The target is a short-chain dehydrogenase from Pseudomonadota. The site considered here combines a β-strand and the loop leading into it with the neighbouring helices, and it presents both hydrophobic and charged side chains.

Target sequence: MRGQSLAKVTGETMLQVFNIDCVGPLRVVQRLAERVAVAKGVIANVSSKMGSSEDNSSGGTYAYRAAKAGLVIVSKSMAVDLAPLGVQVITLHPGWVATDMTGNSGLIDVDTSVAGMCRVINEARDYSPGQFIAFDGKVVPY

The starting binder is a 71-residue minibinder with the sequence: MARRRLRWFKLPDGRTIGAQYTEDEDGDFVSIDTVVLMRPSPDDPPYLVAMLELTDALPEGVEVWDEDLDD

The predicted pose of the binder on its target:
Amino acid sequence: MRGQSLAKVTGETMLQVFNIDCVGPLRVVQRLAERVAVAKGVIANVSSKMGSSEDNSSGGTYAYRAAKAGLVIVSKSMAVDLAPLGVQVITLHPGWVATDMTGNSGLIDVDTSVAGMCRVINEARDYSPGQFIAFDGKVVPY
Amino acid sequence: MARRRLRWFKLPDGRTIGAQYTEDEDGDFVSIDTVVLMRPSPDDPPYLVAMLELTDALPEGVEVWDEDLDD
Repeated sequence: MRGQSLAKVTGETMLQVFNIDCVGPLRVVQRLAERVAVAKGVIANVSSKMGSSEDNSSGGTYAYRAAKAGLVIVSKSMAVDLAPLGVQVITLHPGWVATDMTGNSGLIDVDTSVAGMCRVINEARDYSPGQFIAFDGKVVPY
Repeated sequence: MARRRLRWFKLPDGRTIGAQYTEDEDGDFVSIDTVVLMRPSPDDPPYLVAMLELTDALPEGVEVWDEDLDD
């Protein structure tokens, strides 16, 4: 994401990124929560390690970090609110994924990320509600 | 500008996984945003998984659908 340094990030960019990466997942869960509850299912919100305050040593990337951090706490609220309905909610870090659009500059390929996240989702009830978990099963600090 | 898409996968073991993902204006994959897992029952409708890339990794017999998410 370009233009997200301290010197360059705008309020407009902050709000746009937040709307996509935090509000978007919330709206999806709002639409699907009743269907998931009937099924006694699992919701896994895909955040990022960049949204971890404790893990943040590089700074920068203000809009993306804020949105993904926001999703972590929103996901925790979903976990608390939906647990009485039999729904487990967890929060995922997908890894540093190479994508075709980015010239594949990530550390893992998409297939590795997806396979890992599927394993974590299959084990979702073994984690604490709202817990922040990487694709490889490691806990990500808040 | 970004478009939210919803894709369903029914796994051979009977689980159904749904995923909301984002595409850019050109239809290229941007991100996986939310994944839901719904346990199937004989009376349940088809379900949701994240997943341009899951279809490349899945074994034979996975059924895939899209559901339109109204904006």

All structures, and every gain, loss or tie reported below, come from computation and not from measurement. Each mutant is compared with the template, meaning the best design so far. The starting binder, which the prediction cannot place on the target with confidence, is the initial template.

Asp33Asn comes out far ahead in the prediction. The binder now takes up a defined position, with Asn33, in its third strand, resting against target Pro25 and forming a backbone hydrogen bond with target Val46. Losing a negative charge near target Asp21 may help, but the contacts alone do not explain so large a gain. This mutant becomes the template.

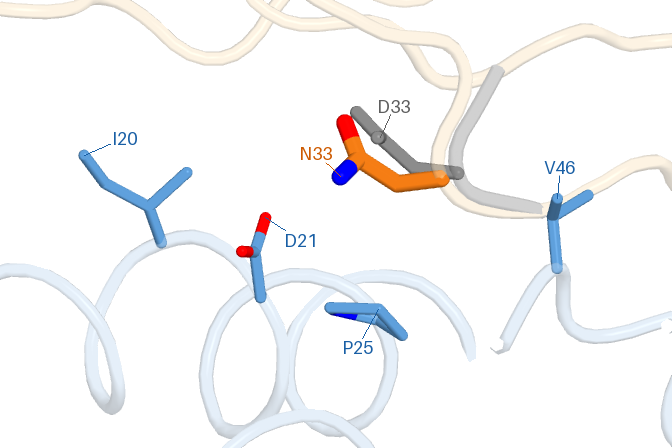
Asp33Asn near target Asp21, Pro25 and Val46, with the old side chain in gray, the new one in orange and target residues in blue. Only one of the repeated predictions is pictured each time, with dashes for its possible hydrogen bonds; some don't hold up in repeat predictions, and the text doesn't count them.

Gln20Ala + Asn33Asp comes out about level. Binder Ala20, in the second strand, touches target Val28 as glutamine did, and Asp33 keeps the backbone bond to Val46 while leaving Pro25. Binder Val36 gains hydrophobic contacts, whereas binder Arg4 and Thr34 lose hydrogen bonds. Aspartate at position 33 is thus tolerated alongside Ala20, which argues against a simple charge explanation for the previous gain. The template stays.

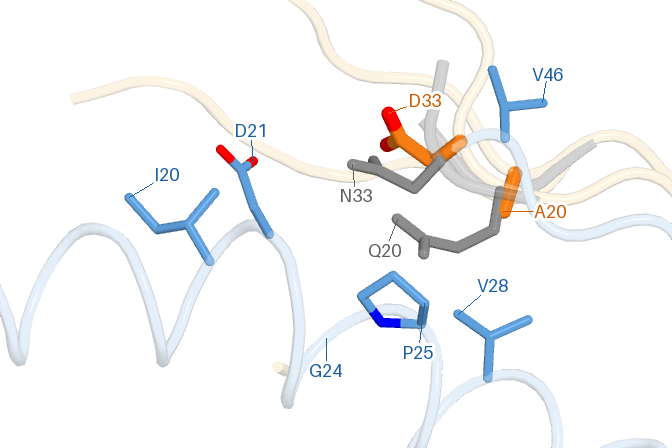
Gln20Ala + Asn33Asp with target Asp21, Pro25, Val28 and Val46.

With Arg39Asn + Leu69Ile, two loop edits, the binder moves ahead. Binder Arg39 had no stable contact, and asparagine only grazes target Ala39. Ile69 keeps leucine's contact with target Arg31 but not that with Val28, and binder Thr34 gains contact with Pro25. These small shifts do not show which edit helps, and both are carried forward.

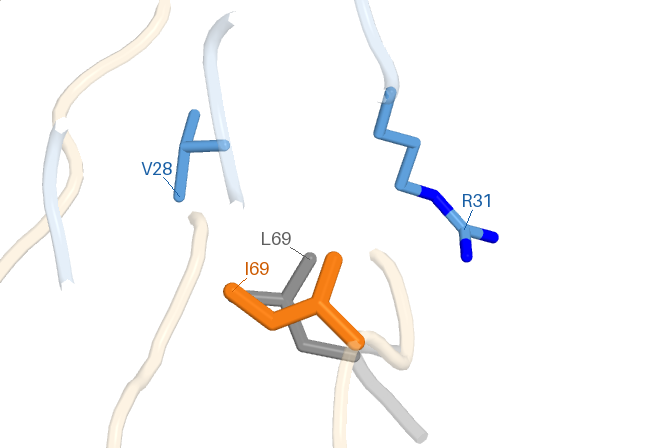
Leu69Ile beside target Val28 and Arg31.

Gly18Ile + Leu37Val falls behind. Binder Ile18, in the second strand, reaches target Leu32 where glycine made no lasting contact, and Val37, in the third, keeps leucine's backbone bond to target Val42. However, binder Leu6 shifts from Leu32 to Val28, Ala2 leaves target Ile20, and Glu67 loses its salt bridge to target Arg35. Added hydrophobic contact is evidently not enough here, although the cost cannot be assigned to either edit.

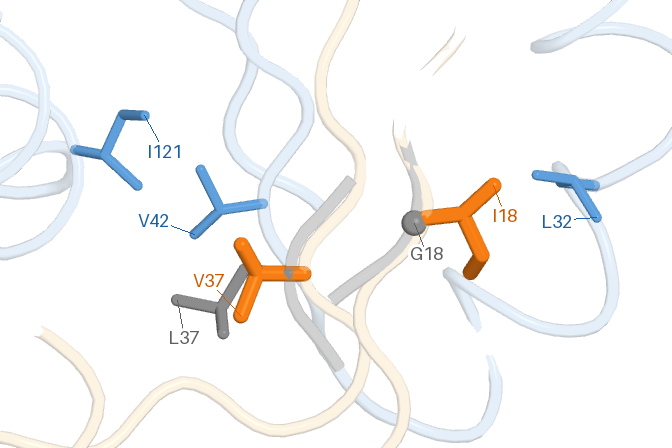
Gly18Ile + Leu37Val with target Leu32, Val42 and Ile121.

Arg4Asn + Glu53Leu also comes out behind the template. Binder Arg4, in the first strand, hydrogen-bonds to target Asn19, including its backbone, and lies against Gly24, whereas the shorter asparagine holds no contact. In the binder's helix, Glu53 only brushed target Thr99, and leucine finds no partner. Binder Asn33 also loses a hydrogen bond to Asp21. The loss of arginine's reach is a plausible cause, though it is not tested alone.

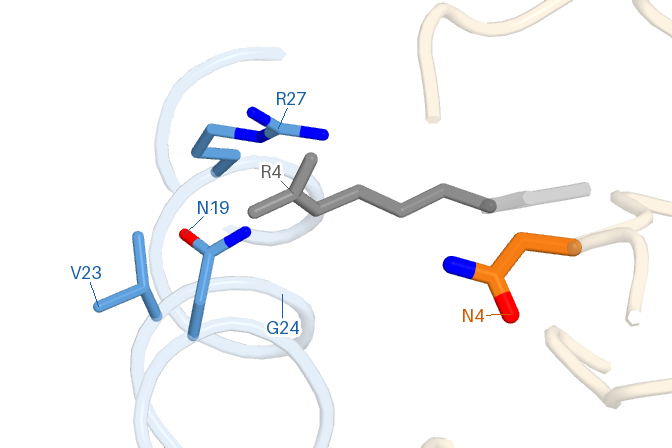
Arg4Asn near target Asn19, Gly24 and Arg27.

Gln20Trp puts the binder behind. Tryptophan meets target Val28 just as glutamine did, while binder Ala2 loses Ile20, and Arg4 loses both Gly24 and its bond to the Asn19 backbone. The large ring probably crowds this stretch of the target helix and displaces the binder's N-terminal end.

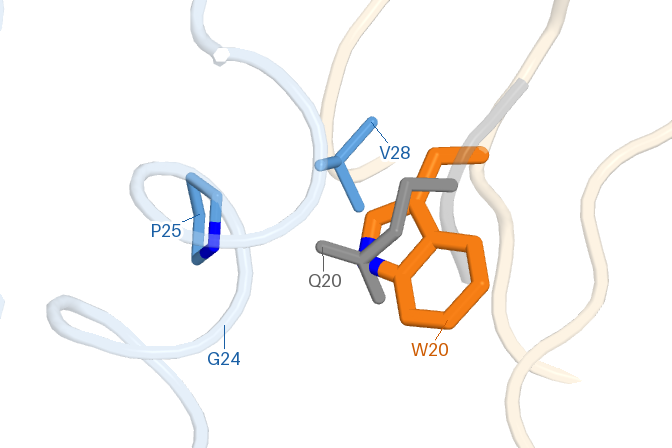
Gln20Trp beside target Gly24, Pro25 and Val28.

For Thr34Arg + Leu54Tyr, the prediction falls far behind and no longer settles on a binding position. Binder Thr34, in the third strand, nestles among target Pro25, Val28 and Asn45, and hydrogen-bonds to Asn45 and the Ala44 backbone. A long, charged arginine seems ill suited to such a confined spot. The edit at loop residue Leu54, which touched target Val110, may also contribute.

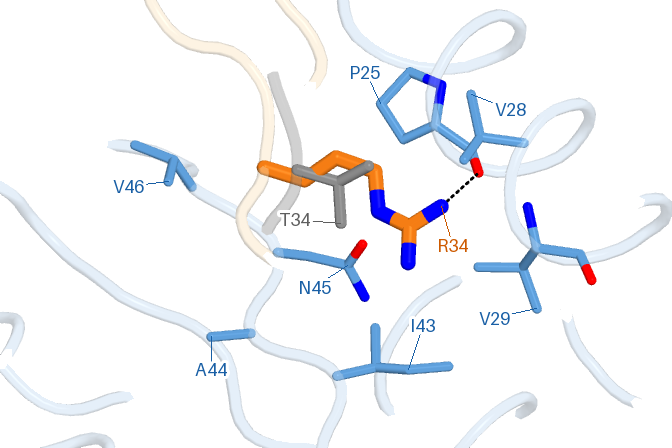
Thr34Arg among target Pro25, Val28, Ala44 and Asn45.

Arg4Gln + Val35Ala lands far behind, likewise without a reliable placement. In the template, binder Arg4 bonds to Asn19, and Val35 pairs with the backbone of target Ala44 while its side chain meets Ile121. Alanine offers less hydrophobic surface and favours strands less than valine, so this mutant may weaken the strand pairing as well as the hold on Asn19.

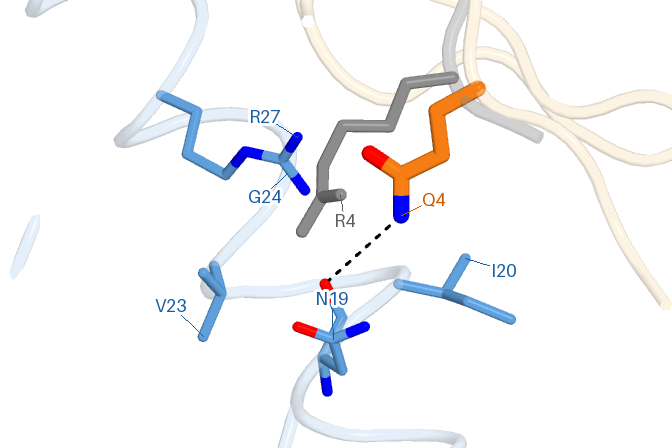
Arg4Gln near target Asn19, Gly24 and Arg27.

Leu6Gln + Glu67Ser comes out far behind, and its position on the target becomes uncertain. Binder Leu6, in the first strand, covered target Leu32, and Glu67, in the fourth, formed salt bridges with target Arg31 and Arg35. The mutant puts a polar group at a hydrophobic contact and removes a complementary charge, either of which could account for the result.

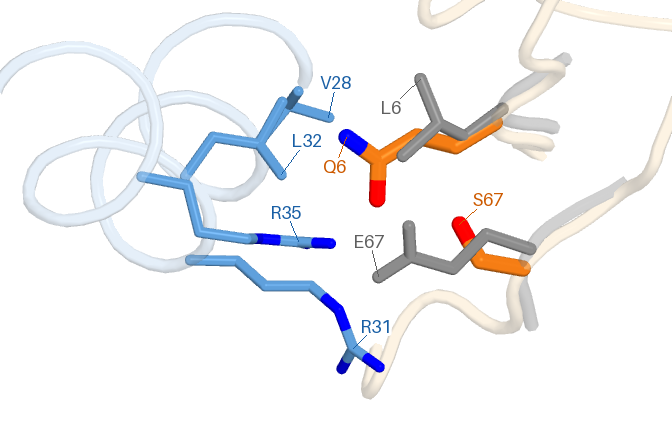
Leu6Gln + Glu67Ser, laid onto the template's pose, with target Leu32, Arg31 and Arg35.

Ile32Tyr comes out behind. At this third-strand position of the binder, both residues make only glancing contact with target Val46, and the contacts do not explain the loss. Isoleucine may simply support the binder's own strand better.

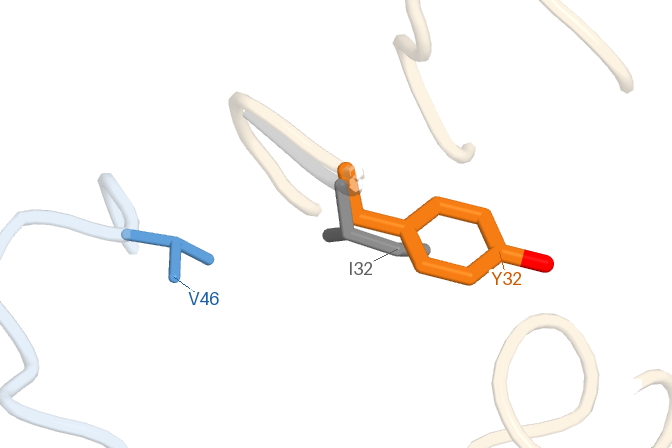
Ile32Tyr beside target Val46.

Glu67Trp leaves the binder far behind, with no dependable binding position. Tryptophan cannot form the salt bridges that binder Glu67 made with Arg31 and Arg35, and it adds considerable bulk. As a single edit, it shows that this position matters in its own right. Together with the serine mutant, it suggests that these target arginines favour an acidic partner.

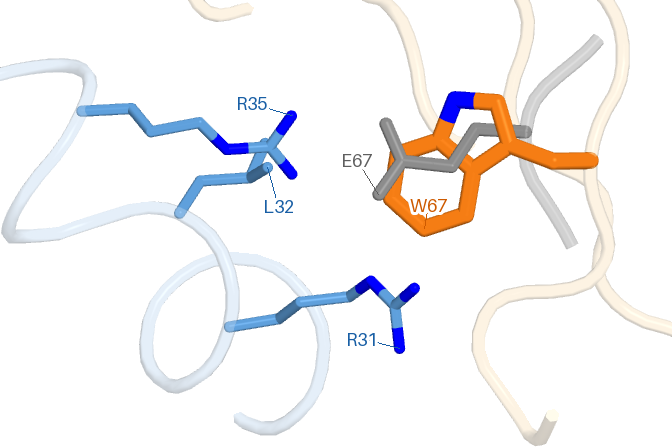
Glu67Trp, laid onto the template's pose, with target Arg31, Leu32 and Arg35.

Gly18Ile + Pro45Asp comes out ahead. Binder Ile18 again reaches Leu32. In the binder's helix, Pro45 scarcely met target Asn122, whereas aspartate hydrogen-bonds to it and lies against Cys118. Binder Trp8 gains contact with Arg35, which Glu67 releases, and Leu6 moves from Leu32 to Val28. Arg4 leaves Gly24 and approaches the like charge of target Arg27.

The new hydrogen bond is a plausible source of the gain, but neither edit is tested alone. Since Ile18 is compatible with an improvement, suspicion for the earlier loss with Gly18Ile + Leu37Val shifts toward Val37. Ile18 and Asp45 both enter the template.

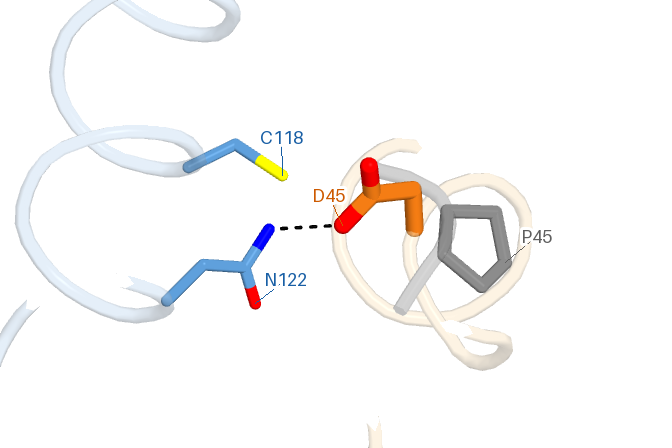
Pro45Asp beside target Cys118 and Asn122.

With Gln20Leu + Val36Ile, the prediction drops behind this new template. Binder Leu20 adds target Gly24 and Pro25 to glutamine's contact with Val28, but binder Asn33 and Thr34 lose Pro25, and Arg4 loses a bond to Asn19. Binder Ile36, in the third strand, keeps valine's contacts with target Val36 and Ile43 but misses Leu32. As with tryptophan, a bulky hydrophobic residue at position 20 may gain its place at its neighbours' expense.

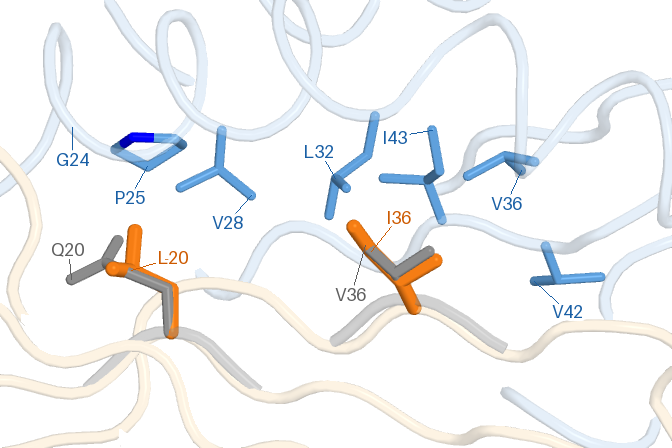
Gln20Leu + Val36Ile with target Gly24, Pro25, Val28, Leu32, Val36 and Ile43.

Asn33Val + Glu53Leu ends up far behind. Binder Val33 keeps the Pro25 contact and the backbone bond to Val46, but places a nonpolar group against Asp21, to which asparagine donated a hydrogen bond. Leu53 preserves glutamate's contact with target Val114 and removes a like-charge pairing with Asp111. That apparent relief does not rescue the mutant, which also loses the bond from binder Asp45 to Asn122.

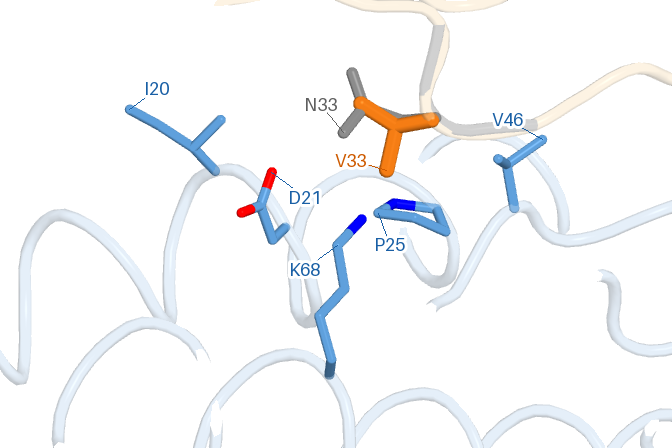
Asn33Val with target Asp21, Pro25, Val46 and Lys68.

Asn33Arg + Leu37Arg comes out far behind as well. Binder Arg33 replaces asparagine's hydrogen bond to Asp21 with a salt bridge, but brings its charge close to target Lys68. Arg37 keeps the backbone bond to Val42 and bonds to Asn122, yet gives up leucine's packing against Val42 and Ile121, while Asp45 loses Asn122. The new polar contacts apparently fail to offset the repulsion and the lost hydrophobic cover.

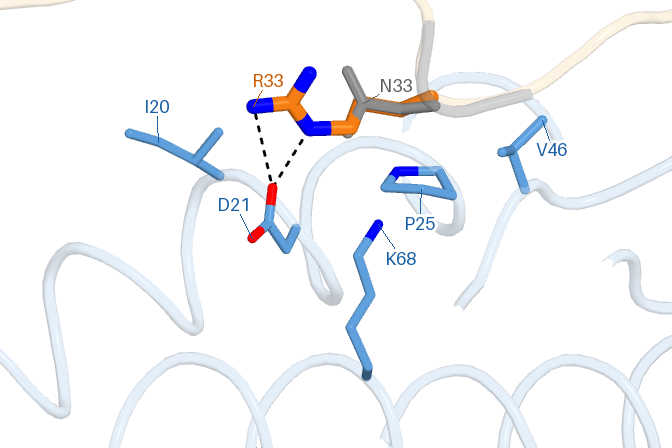
Asn33Arg with target Asp21, Pro25, Val46 and Lys68.

Arg4Asn + Leu37Val falls far behind. Binder Asn4 touches target Ile20 and bonds to its backbone, escaping Arg27 but abandoning Asn19. Val37 still pairs with the Val42 backbone, yet appears too short to pack against Val42 and Ile121 as leucine does. The bonds from binder Asn33 to Asp21 and from Asp45 to Asn122 disappear too. Each edit has appeared in another losing mutant, so both may contribute.

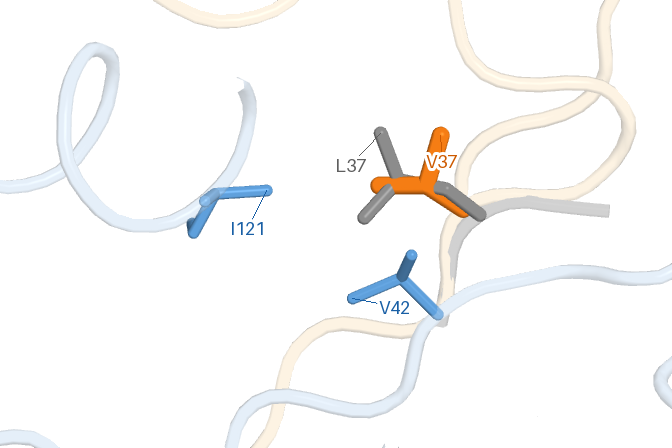
Leu37Val beside target Val42 and Ile121.

The best design overall therefore carries Asp33Asn + Arg39Asn + Leu69Ile + Gly18Ile + Pro45Asp. It comes out far ahead of the starting binder, with a confidently predicted interface.

Final sequence: MARRRLRWFKLPDGRTIIAQYTEDEDGDFVSINTVVLMNPSPDDDPYLVAMLELTDALPEGVEVWDEDIDD

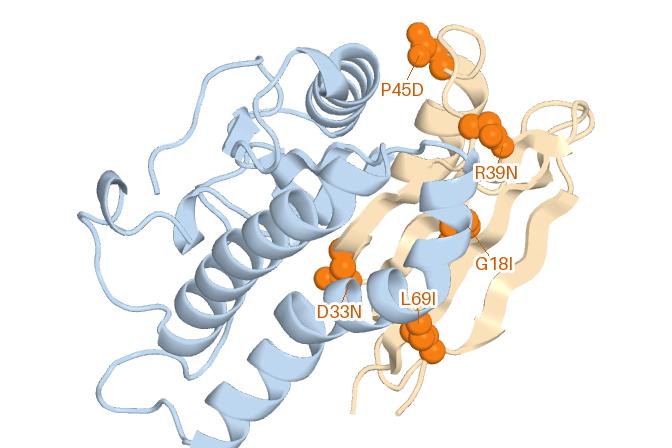
The whole final complex, with the target in pale blue, the binder in pale orange and the side chains that differ from the start as orange spheres.

Against this target, the predictions favour a binder strand that pairs with the backbone of target Val42, Ala44 and Val46, here through binder residues 37, 35 and 33. Along that strand they favour a compact polar residue at 33, preferably asparagine, and threonine at 34. Valine at 35 and 36 and leucine at 37 then meet the hydrophobic surface formed by target Leu32, Val36, Val42, Ile43 and Ile121.

Around this core, binder Leu6, Trp8 and Ile18 cover target Val28 and Leu32, while the binder's helix sets Leu48, Val49 and Leu52 against the helix bearing Val114, Cys118 and Ile121. The favoured polar partners are a long hydrogen-bond donor at 4 for target Asn19, aspartate at 45 for Asn122, and an acid at 67 for Arg31. The predictions disfavour tryptophan at 20 or 67 and tyrosine at 32. Less certainly, because the edits come in pairs, they also disfavour arginine along the pairing strand, valine at 33, and shorter side chains at 4, 35 and 37.